Researcher: The surface to cover on the target, the large ribosomal subunit protein eL38 from Euteleostomi, is mostly a strand face rich in lysine, with greasy patches beside it and a polar turn at one edge. The binder is a nanobody, numbered sequentially along the chain shown.

Target sequence: MFQPRSPRLVAMPRKIEEIKDFLLTARRKDAKSVKIKKNKDNVKFKVRCSRYLYTLVITDKEKAEKLKQSLPPGLAVKELK

Starting nanobody: QVQLVESGGGLVQAGASLRLSCAASGSGAGADDNEMGWYRQAPGKQRELVAAIESDGIDINYADSVKGRFTISRDRAKNMVYLQMNSLKPEDTAVYYCNFELVSGSRVDFSWGQGTQVTVSS

This is the structural model for those sequences.
Amino acid sequence: MFQPRSPRLVAMPRKIEEIKDFLLTARRKDAKSVKIKKNKDNVKFKVRCSRYLYTLVITDKEKAEKLKQSLPPGLAVKELK
Amino acid sequence: QVQLVESGGGLVQAGASLRLSCAASGSGAGADDNEMGWYRQAPGKQRELVAAIESDGIDINYADSVKGRFTISRDRAKNMVYLQMNSLKPEDTAVYYCNFELVSGSRVDFSWGQGTQVTVSS
């Protein structure tokens, strides 16, 4: 999948693997909004910052609901269809 | 693996227009949940978002610096994404990279094109 010669450089700033890291990203001063898409088998969260879109995918719907409730209160949140 | 091929870059004068195209192919290009977009990187700067469009063709993000001048669109049937760049400025000079985000289960995979150079002279 990723090119083997660049595994350290593959620390792509767009990929978020843990809920705590997504919350830290959403708390950044340059975070502008969060979009949430509920799919059949997962829930996708995407935070827009000044330079990047950051994505976290969660398959546990209870954890996804807890994350939604934990988002910073002043951050714009949009649920996609 | 999704493979991306960009085209449409070039050298133009300030105020001109260019249209970039990106074709996605390979395993995963037709997935239901994906996002395609354009990022750019100027010499000595970090790669930054220009525009991104979800697979529904409706949900779009633009960098503030390009709003009103650039338009992203996609043709889902052809697995194409386009960037119409109007009113180009010298500060838009950069290598423009096509990006494909594939969501499958709990995984998010990213593919990048090789880049296409856009140079805007004053």

Where does the starting design sit?

Modeller: Its acids face the target's lysines: D33 and E35 in CDR1, E54 and D59 in CDR2, E101 in CDR3. CDR3 also places V103 and V108 against the target's V57, and F110 against R14 and K15. Structures and outcomes here are all computed; no experiment has checked any of them. This design is the first reference.

Researcher: The first variant changes CDR3 in three places: R107→S, D109→E and F110→D. What happens?

Modeller: It is predicted to be strongly deleterious, so the reference stays. F110 packs on the target's R14 and K15, while R107 and D109 have no steady contact. With the swaps, the model no longer settles on a binding pose, so there are no new contacts to compare. Losing the aromatic ring at 110 may matter, but three swaps together can't prove it.

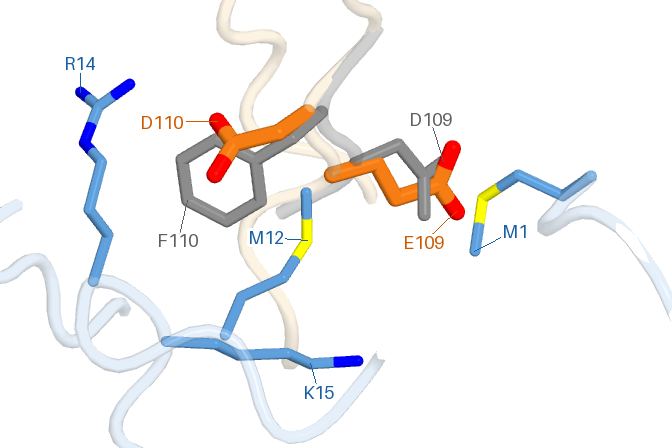
R107→S, D109→E and F110→D variant laid onto the reference pose, showing positions 109 and 110 near the target's M12, R14 and K15, with old side chains gray, new ones orange and target residues blue. Each close-up shows one of several predicted models, with close polar atoms joined by dashes; the description keeps to bonds found in a majority of the models.

Researcher: Next, S55→F in CDR2 is paired with F110→T in CDR3. Does a ring at 55 and a small polar residue at 110 work?

Modeller: The pair scores far below the reference and is dropped. S55 only grazes the target's K37, whereas F110 rests on R14 and K15. Again the predicted pose is unreliable. Threonine offers much less surface than phenylalanine, a possible reason, though the new ring at 55 could equally be at fault.

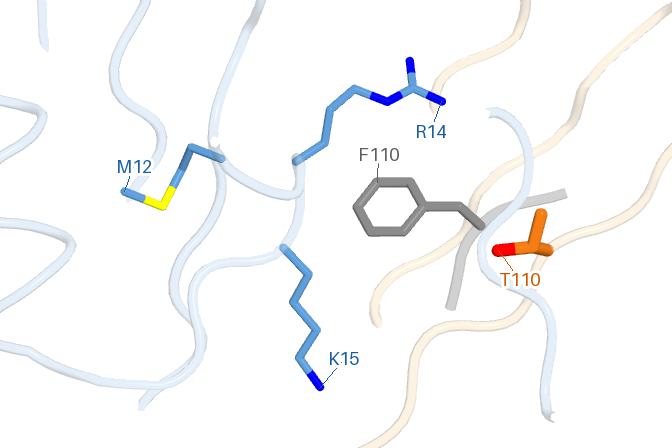
F110→T near the target's M12, R14 and K15.

Researcher: Now a single swap in CDR1, D33→Q. D33 forms salt bridges with the target's K37 and K44 and a hydrogen bond to N39. What does an uncharged side chain do there?

Modeller: It is predicted to be beneficial, and Q33 enters the reference. The two salt bridges go, but Q33 packs on the target's N39 and hydrogen-bonds to N39, D41 and N42. A likely reason is that a neutral polar side chain suits this polar turn, where D41 carries a negative charge of its own.

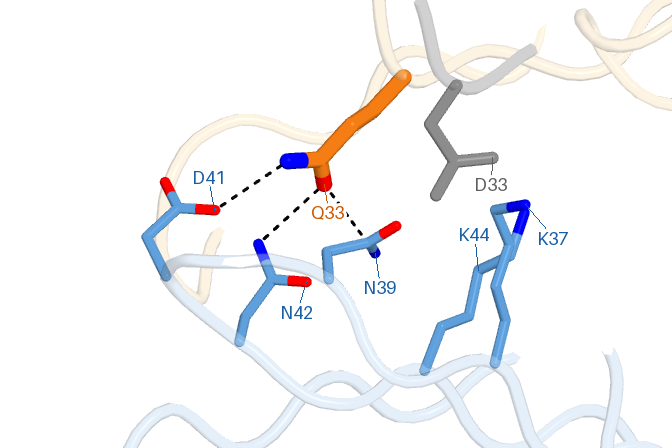
D33→Q beside the target's K37, N39, D41, N42 and K44.

Researcher: Three swaps follow: D59→H and N61→F in CDR2, with F110→W in CDR3. How does that variant do?

Modeller: It scores far above the reference, and all three swaps are kept. D59 gives up its salt bridge with the target's K35, leaving H59 packed on L80. N61 loses a hydrogen bond to K35, and F61 has no steady contact yet. W110 reaches further than F110, covering P13 and T55 as well as R14 and K15. The larger aromatic surface probably helps, but the whole pose shifts too, so no one swap can take the credit.

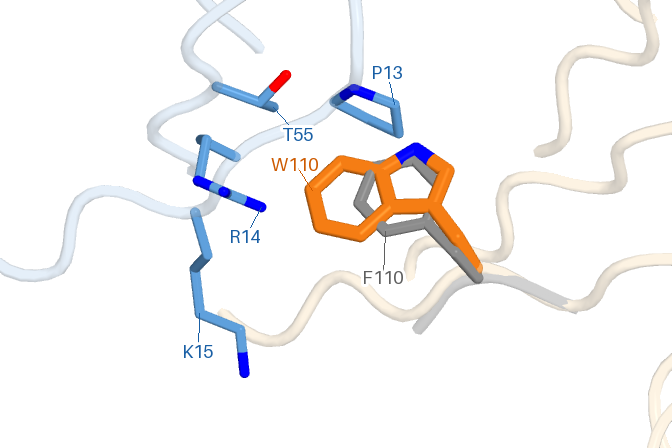
F110→W near the target's P13, R14, K15 and T55, with the old binder laid onto the new pose.

Researcher: What about D56→E in CDR2 together with G105→N and S106→P in CDR3?

Modeller: Strongly deleterious, by prediction; none of the three is kept. In the reference, G105's backbone hydrogen-bonds to the target's N42, S106 lightly touches V57 and T59, and D56 makes only slight contact with K37. The variant gives no dependable pose. Proline restricts the backbone, which may disturb the loop, but the swaps aren't separated.

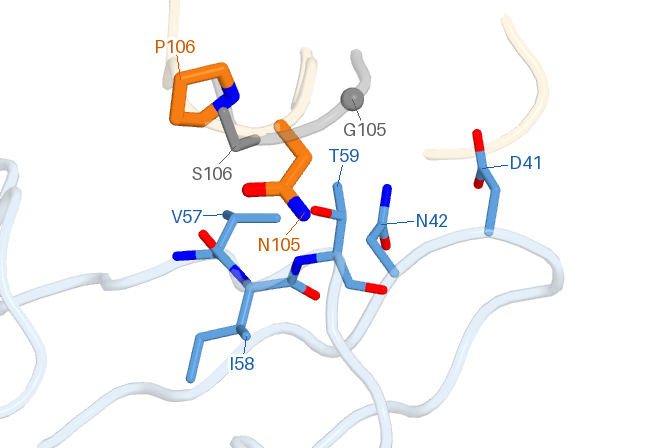
G105→N and S106→P laid onto the reference pose, near the target's N42, V57 and T59.

Researcher: Position 106 comes up alone this time, as S106→T. Does an extra methyl group matter?

Modeller: The swap is predicted to be neutral, and S106 stays. Serine's light contact with the target's V57 and T59 becomes packing on T59. The added surface is small, which may be why the prediction hardly moves.

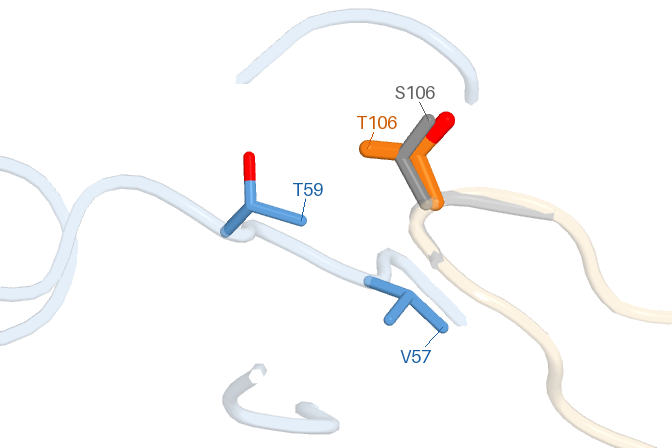
S106→T beside the target's V57 and T59.

Researcher: Two CDR2 residues without steady contacts change next: A52→L and I58→R. Is there anything for them to reach?

Modeller: A little, and the pair is predicted to be beneficial, so both swaps join the reference. L52 lightly touches the target's L53, and R58 grazes K81. E35 loses its salt bridge with K44. Leucine's extra greasy surface near L53 is a plausible help; an arginine near a lysine is harder to credit. Neither swap is tested alone here.

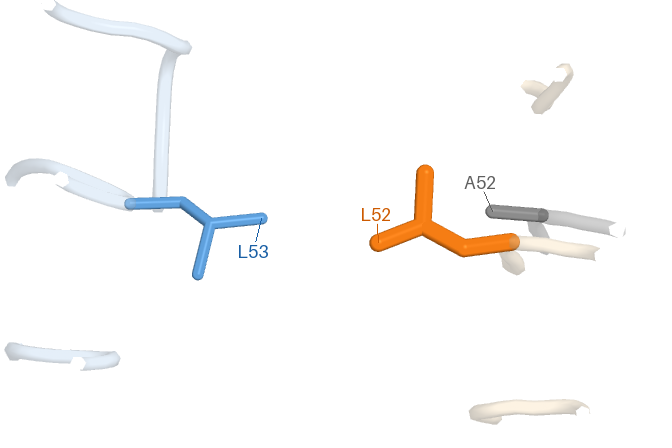
A52→L beside the target's L53.

Researcher: In CDR3, V108 packs on the target's K15, T55 and V57. What if it becomes an acid, V108→D?

Modeller: That single swap scores far below the reference and is rejected. The model loses confidence in the pose, so D108's contacts can't be read. The likely problem is a charged side chain replacing a greasy one beside V57, even with K15 nearby.

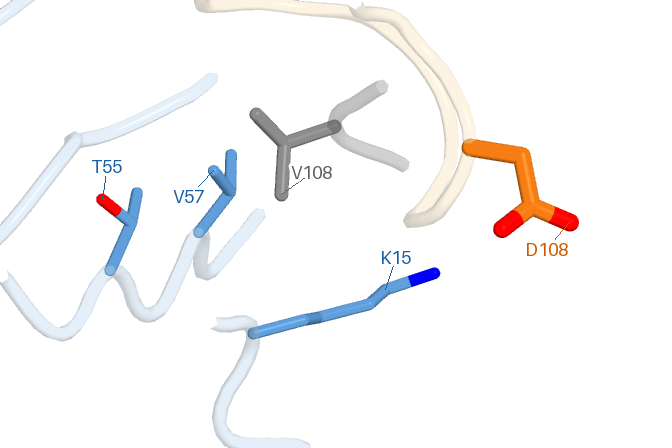
V108→D laid onto the reference pose, near the target's K15, T55 and V57.

Researcher: Another variant shortens the CDR1 side chain with Q33→N and puts an acid in CDR3 with W110→D. Can they hold the site?

Modeller: Not in the prediction: the pair is strongly deleterious and goes no further. Q33 packs on the target's N39 and hydrogen-bonds to D41 and N42; W110 covers P13, R14, K15 and T55. Neither set of contacts can be traced in the variant, whose pose is uncertain. Removing the tryptophan's broad surface is a likely cause, but the effect of Q33→N remains unknown.

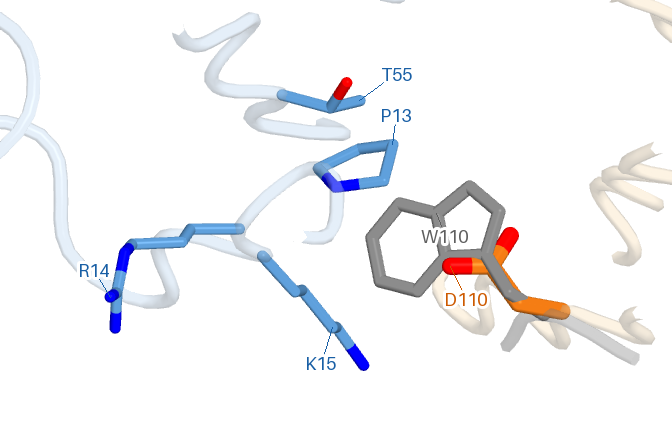
W110→D near the target's P13, R14, K15 and T55.

Researcher: E54→D, in CDR2, keeps the charge but shortens the side chain. Is the charge enough?

Modeller: Apparently not: the swap is predicted to be deleterious, and E54 is retained. E54 forms salt bridges with the target's K35 and K44 and packs on K37 and L80. D54 has no steady contact, and E35's salt bridge with K35 disappears as well. Aspartate is probably too short to reach the lysines from here.

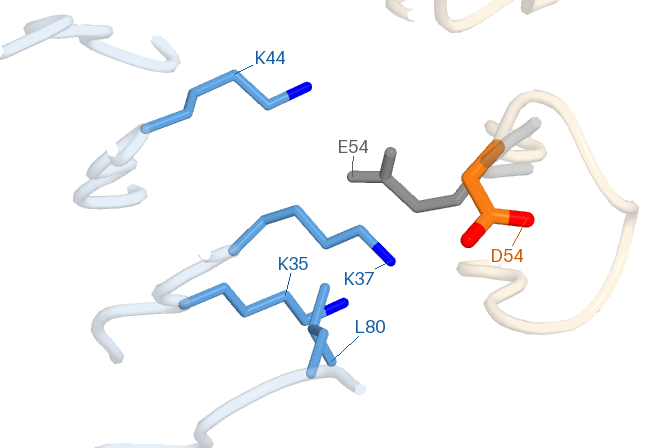
E54→D near the target's K35, K37, K44 and L80.

Researcher: Then CDR3 again, with S106→D and R107→L. Both residues touch the target only lightly. Does that make them easy to change?

Modeller: No; this variant scores far below the reference, which is unchanged. S106 brushes the target's V57 and T59, and R107 brushes K15. After the swaps the pose can't be trusted. Such slight contacts don't explain so large a predicted loss, and the two swaps can't be told apart.

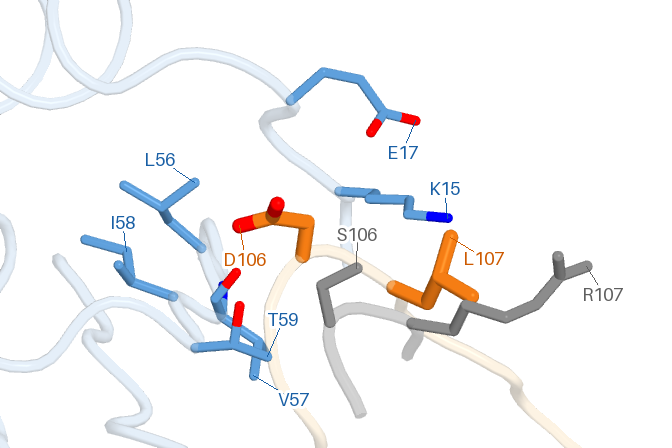
S106→D and R107→L laid onto the reference pose, near the target's K15, V57 and T59.

Researcher: What does trimming the CDR2 leucine do, as L52→V?

Modeller: It is predicted to be deleterious, so L52 stays. Its light touch on the target's L53 vanishes. Elsewhere, Y39 loses a hydrogen bond to the backbone of A11 and E54 stops packing on K37, while E48 gains packing on V10. Valine may simply be too small to reach L53.

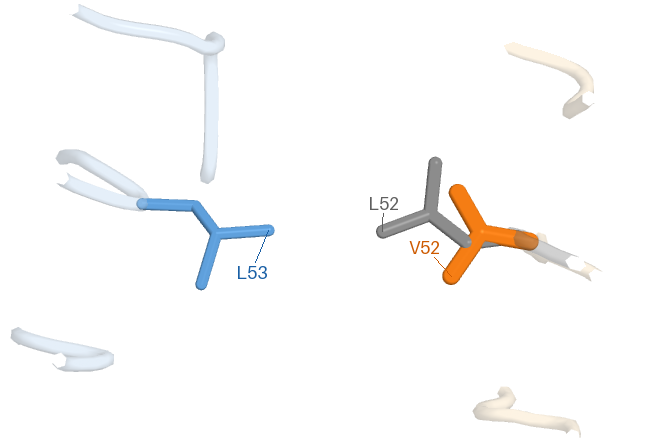
L52→V beside the target's L53.

Researcher: S55→N tests position 55 by itself. Does a larger polar side chain find a partner?

Modeller: It finds none, and the swap is predicted to be neutral; S55 remains. Neither residue has a steady contact with the target, which fits the flat result.

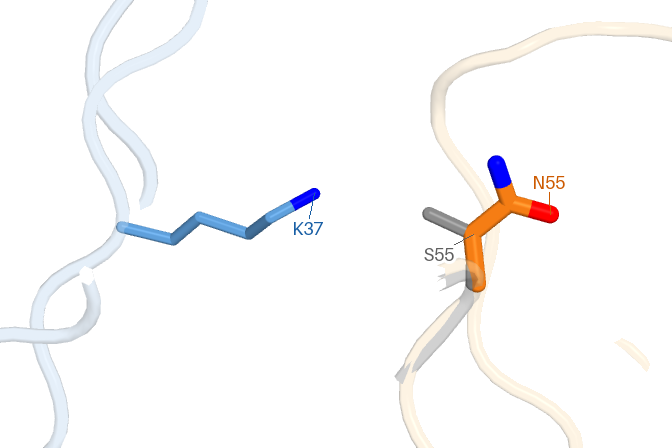
S55→N near the target's K37.

Researcher: At 110, W110→L keeps a greasy side chain but removes the aromatic rings. Is greasiness sufficient?

Modeller: The prediction says no: the variant scores far below the reference, and W110 is kept. L110 packs only on the target's P13, losing R14, K15 and T55. V108 also stops packing on T55, and L49 loses its backbone pairing with V10. Leucine's smaller, non-aromatic side chain probably can't cover the same patch.

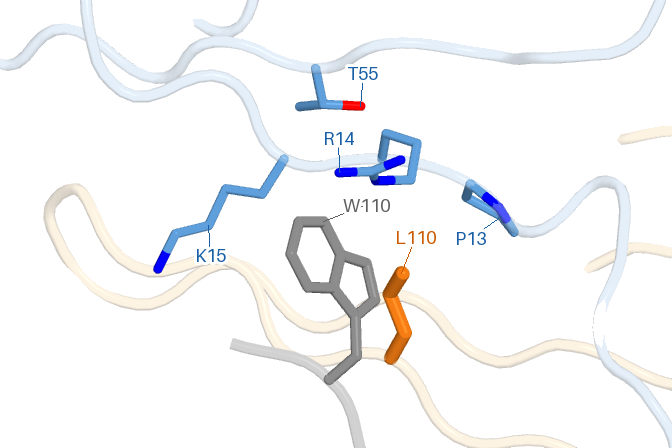
W110→L near the target's P13, R14, K15 and T55.

Researcher: Three more CDR3 swaps come together: N99→Q, G105→S and R107→L. What is the result?

Modeller: Strongly deleterious, by prediction, and all three are discarded. G105 supplies a backbone hydrogen bond to the target's N42; N99 and R107 make slight contact with P13 and K15 respectively. No reliable pose emerges. The added side chain at 105 may disturb that backbone contact, but the test doesn't isolate it.

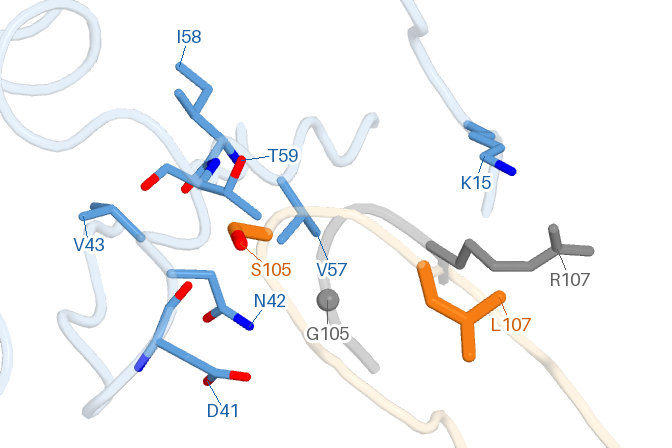
G105→S and R107→L laid onto the reference pose, near the target's K15, N42, V57 and T59.

Researcher: Here two aromatics become acids: F61→E in CDR2 and W110→D in CDR3. With so many basic residues nearby, do new salt bridges compensate?

Modeller: They form, yet the variant scores far below the reference and is dropped. E61 bridges to the target's K35 and R48, where F61 packs on L9 and R48. D110 bridges to R14 but gives up the packing on P13, K15 and T55. Y39 and L49 lose contacts too. The new charges probably can't replace the lost aromatic surface, though the share due to each swap is unclear.

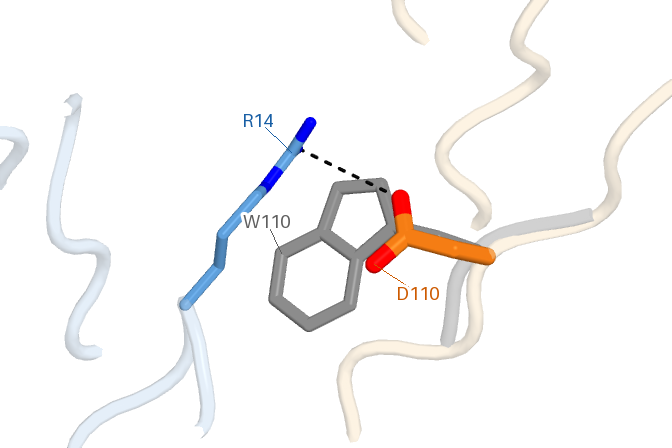
W110→D near the target's R14, with the old binder laid onto the new pose.

Researcher: And L52→I with E54→D, both in CDR2?

Modeller: This pair is predicted to be deleterious, and the reference stands. I52 still lightly touches the target's L53, but D54 keeps only a faint contact with K37 in place of E54's salt bridges with K35 and K44. E35 exchanges its salt bridge with K35 for one with K44. The short acid at 54 is the likelier weakness, as it also is predicted to do worse alone.

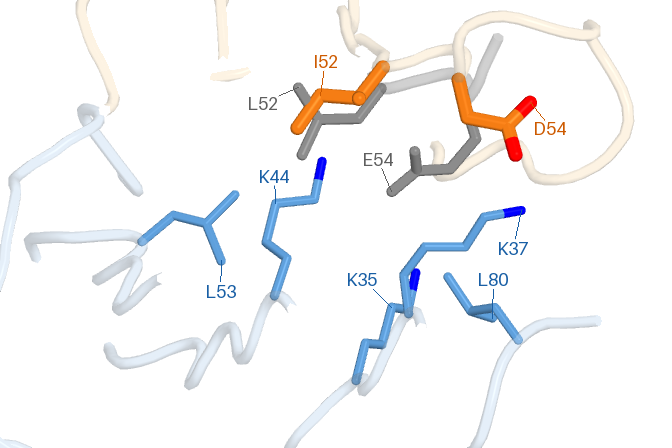
L52→I and E54→D near the target's K35, K37, K44, L53 and L80.

Researcher: Which design leads, then?

Modeller: The reference carrying D33→Q, A52→L, I58→R, D59→H, N61→F and F110→W. It scores far above the starting design, and its predicted pose is confident.

Final nanobody: QVQLVESGGGLVQAGASLRLSCAASGSGAGADQNEMGWYRQAPGKQRELVALIESDGRHIFYADSVKGRFTISRDRAKNMVYLQMNSLKPEDTAVYYCNFELVSGSRVDWSWGQGTQVTVSS

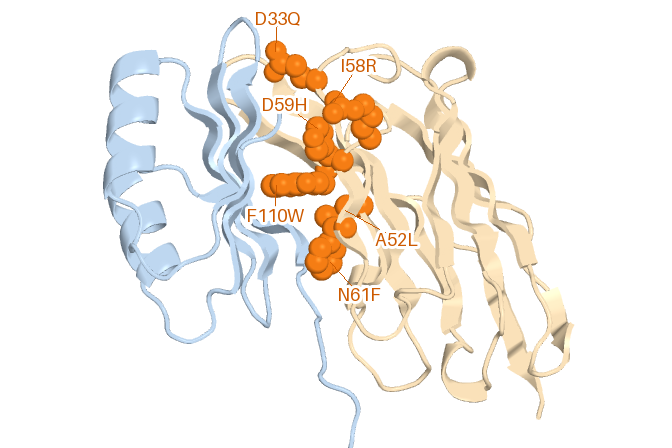
The whole final complex, with the target pale blue, the binder pale orange and the side chains that differ from the start as orange spheres.

Researcher: What does this target want from a binder?

Modeller: The predictions favor a large aromatic at 110, ideally tryptophan, over the target's P13, R14, K15 and T55; leucine does far worse alone, and variants with aspartate or threonine there also fail. They favor a greasy residue at 108 against V57 and T55, not an acid. At 54, glutamate is preferred to the shorter aspartate for the target's K35 and K44. E35 and E101 also bridge to its lysines, but no swap tests them.

Around the polar turn, glutamine at 33 is favored over aspartate, and G105's backbone contact with N42 looks worth protecting, though G105 changes only in company. Leucine at 52 is better than valine. H59, F61 and R58 belong to successful combinations, so their separate value is unknown. Positions 55 and 106 tolerate S55→N and S106→T, but that is no license for any residue there. Above all, avoid trading greasy or aromatic contact for extra acids merely because the target is basic.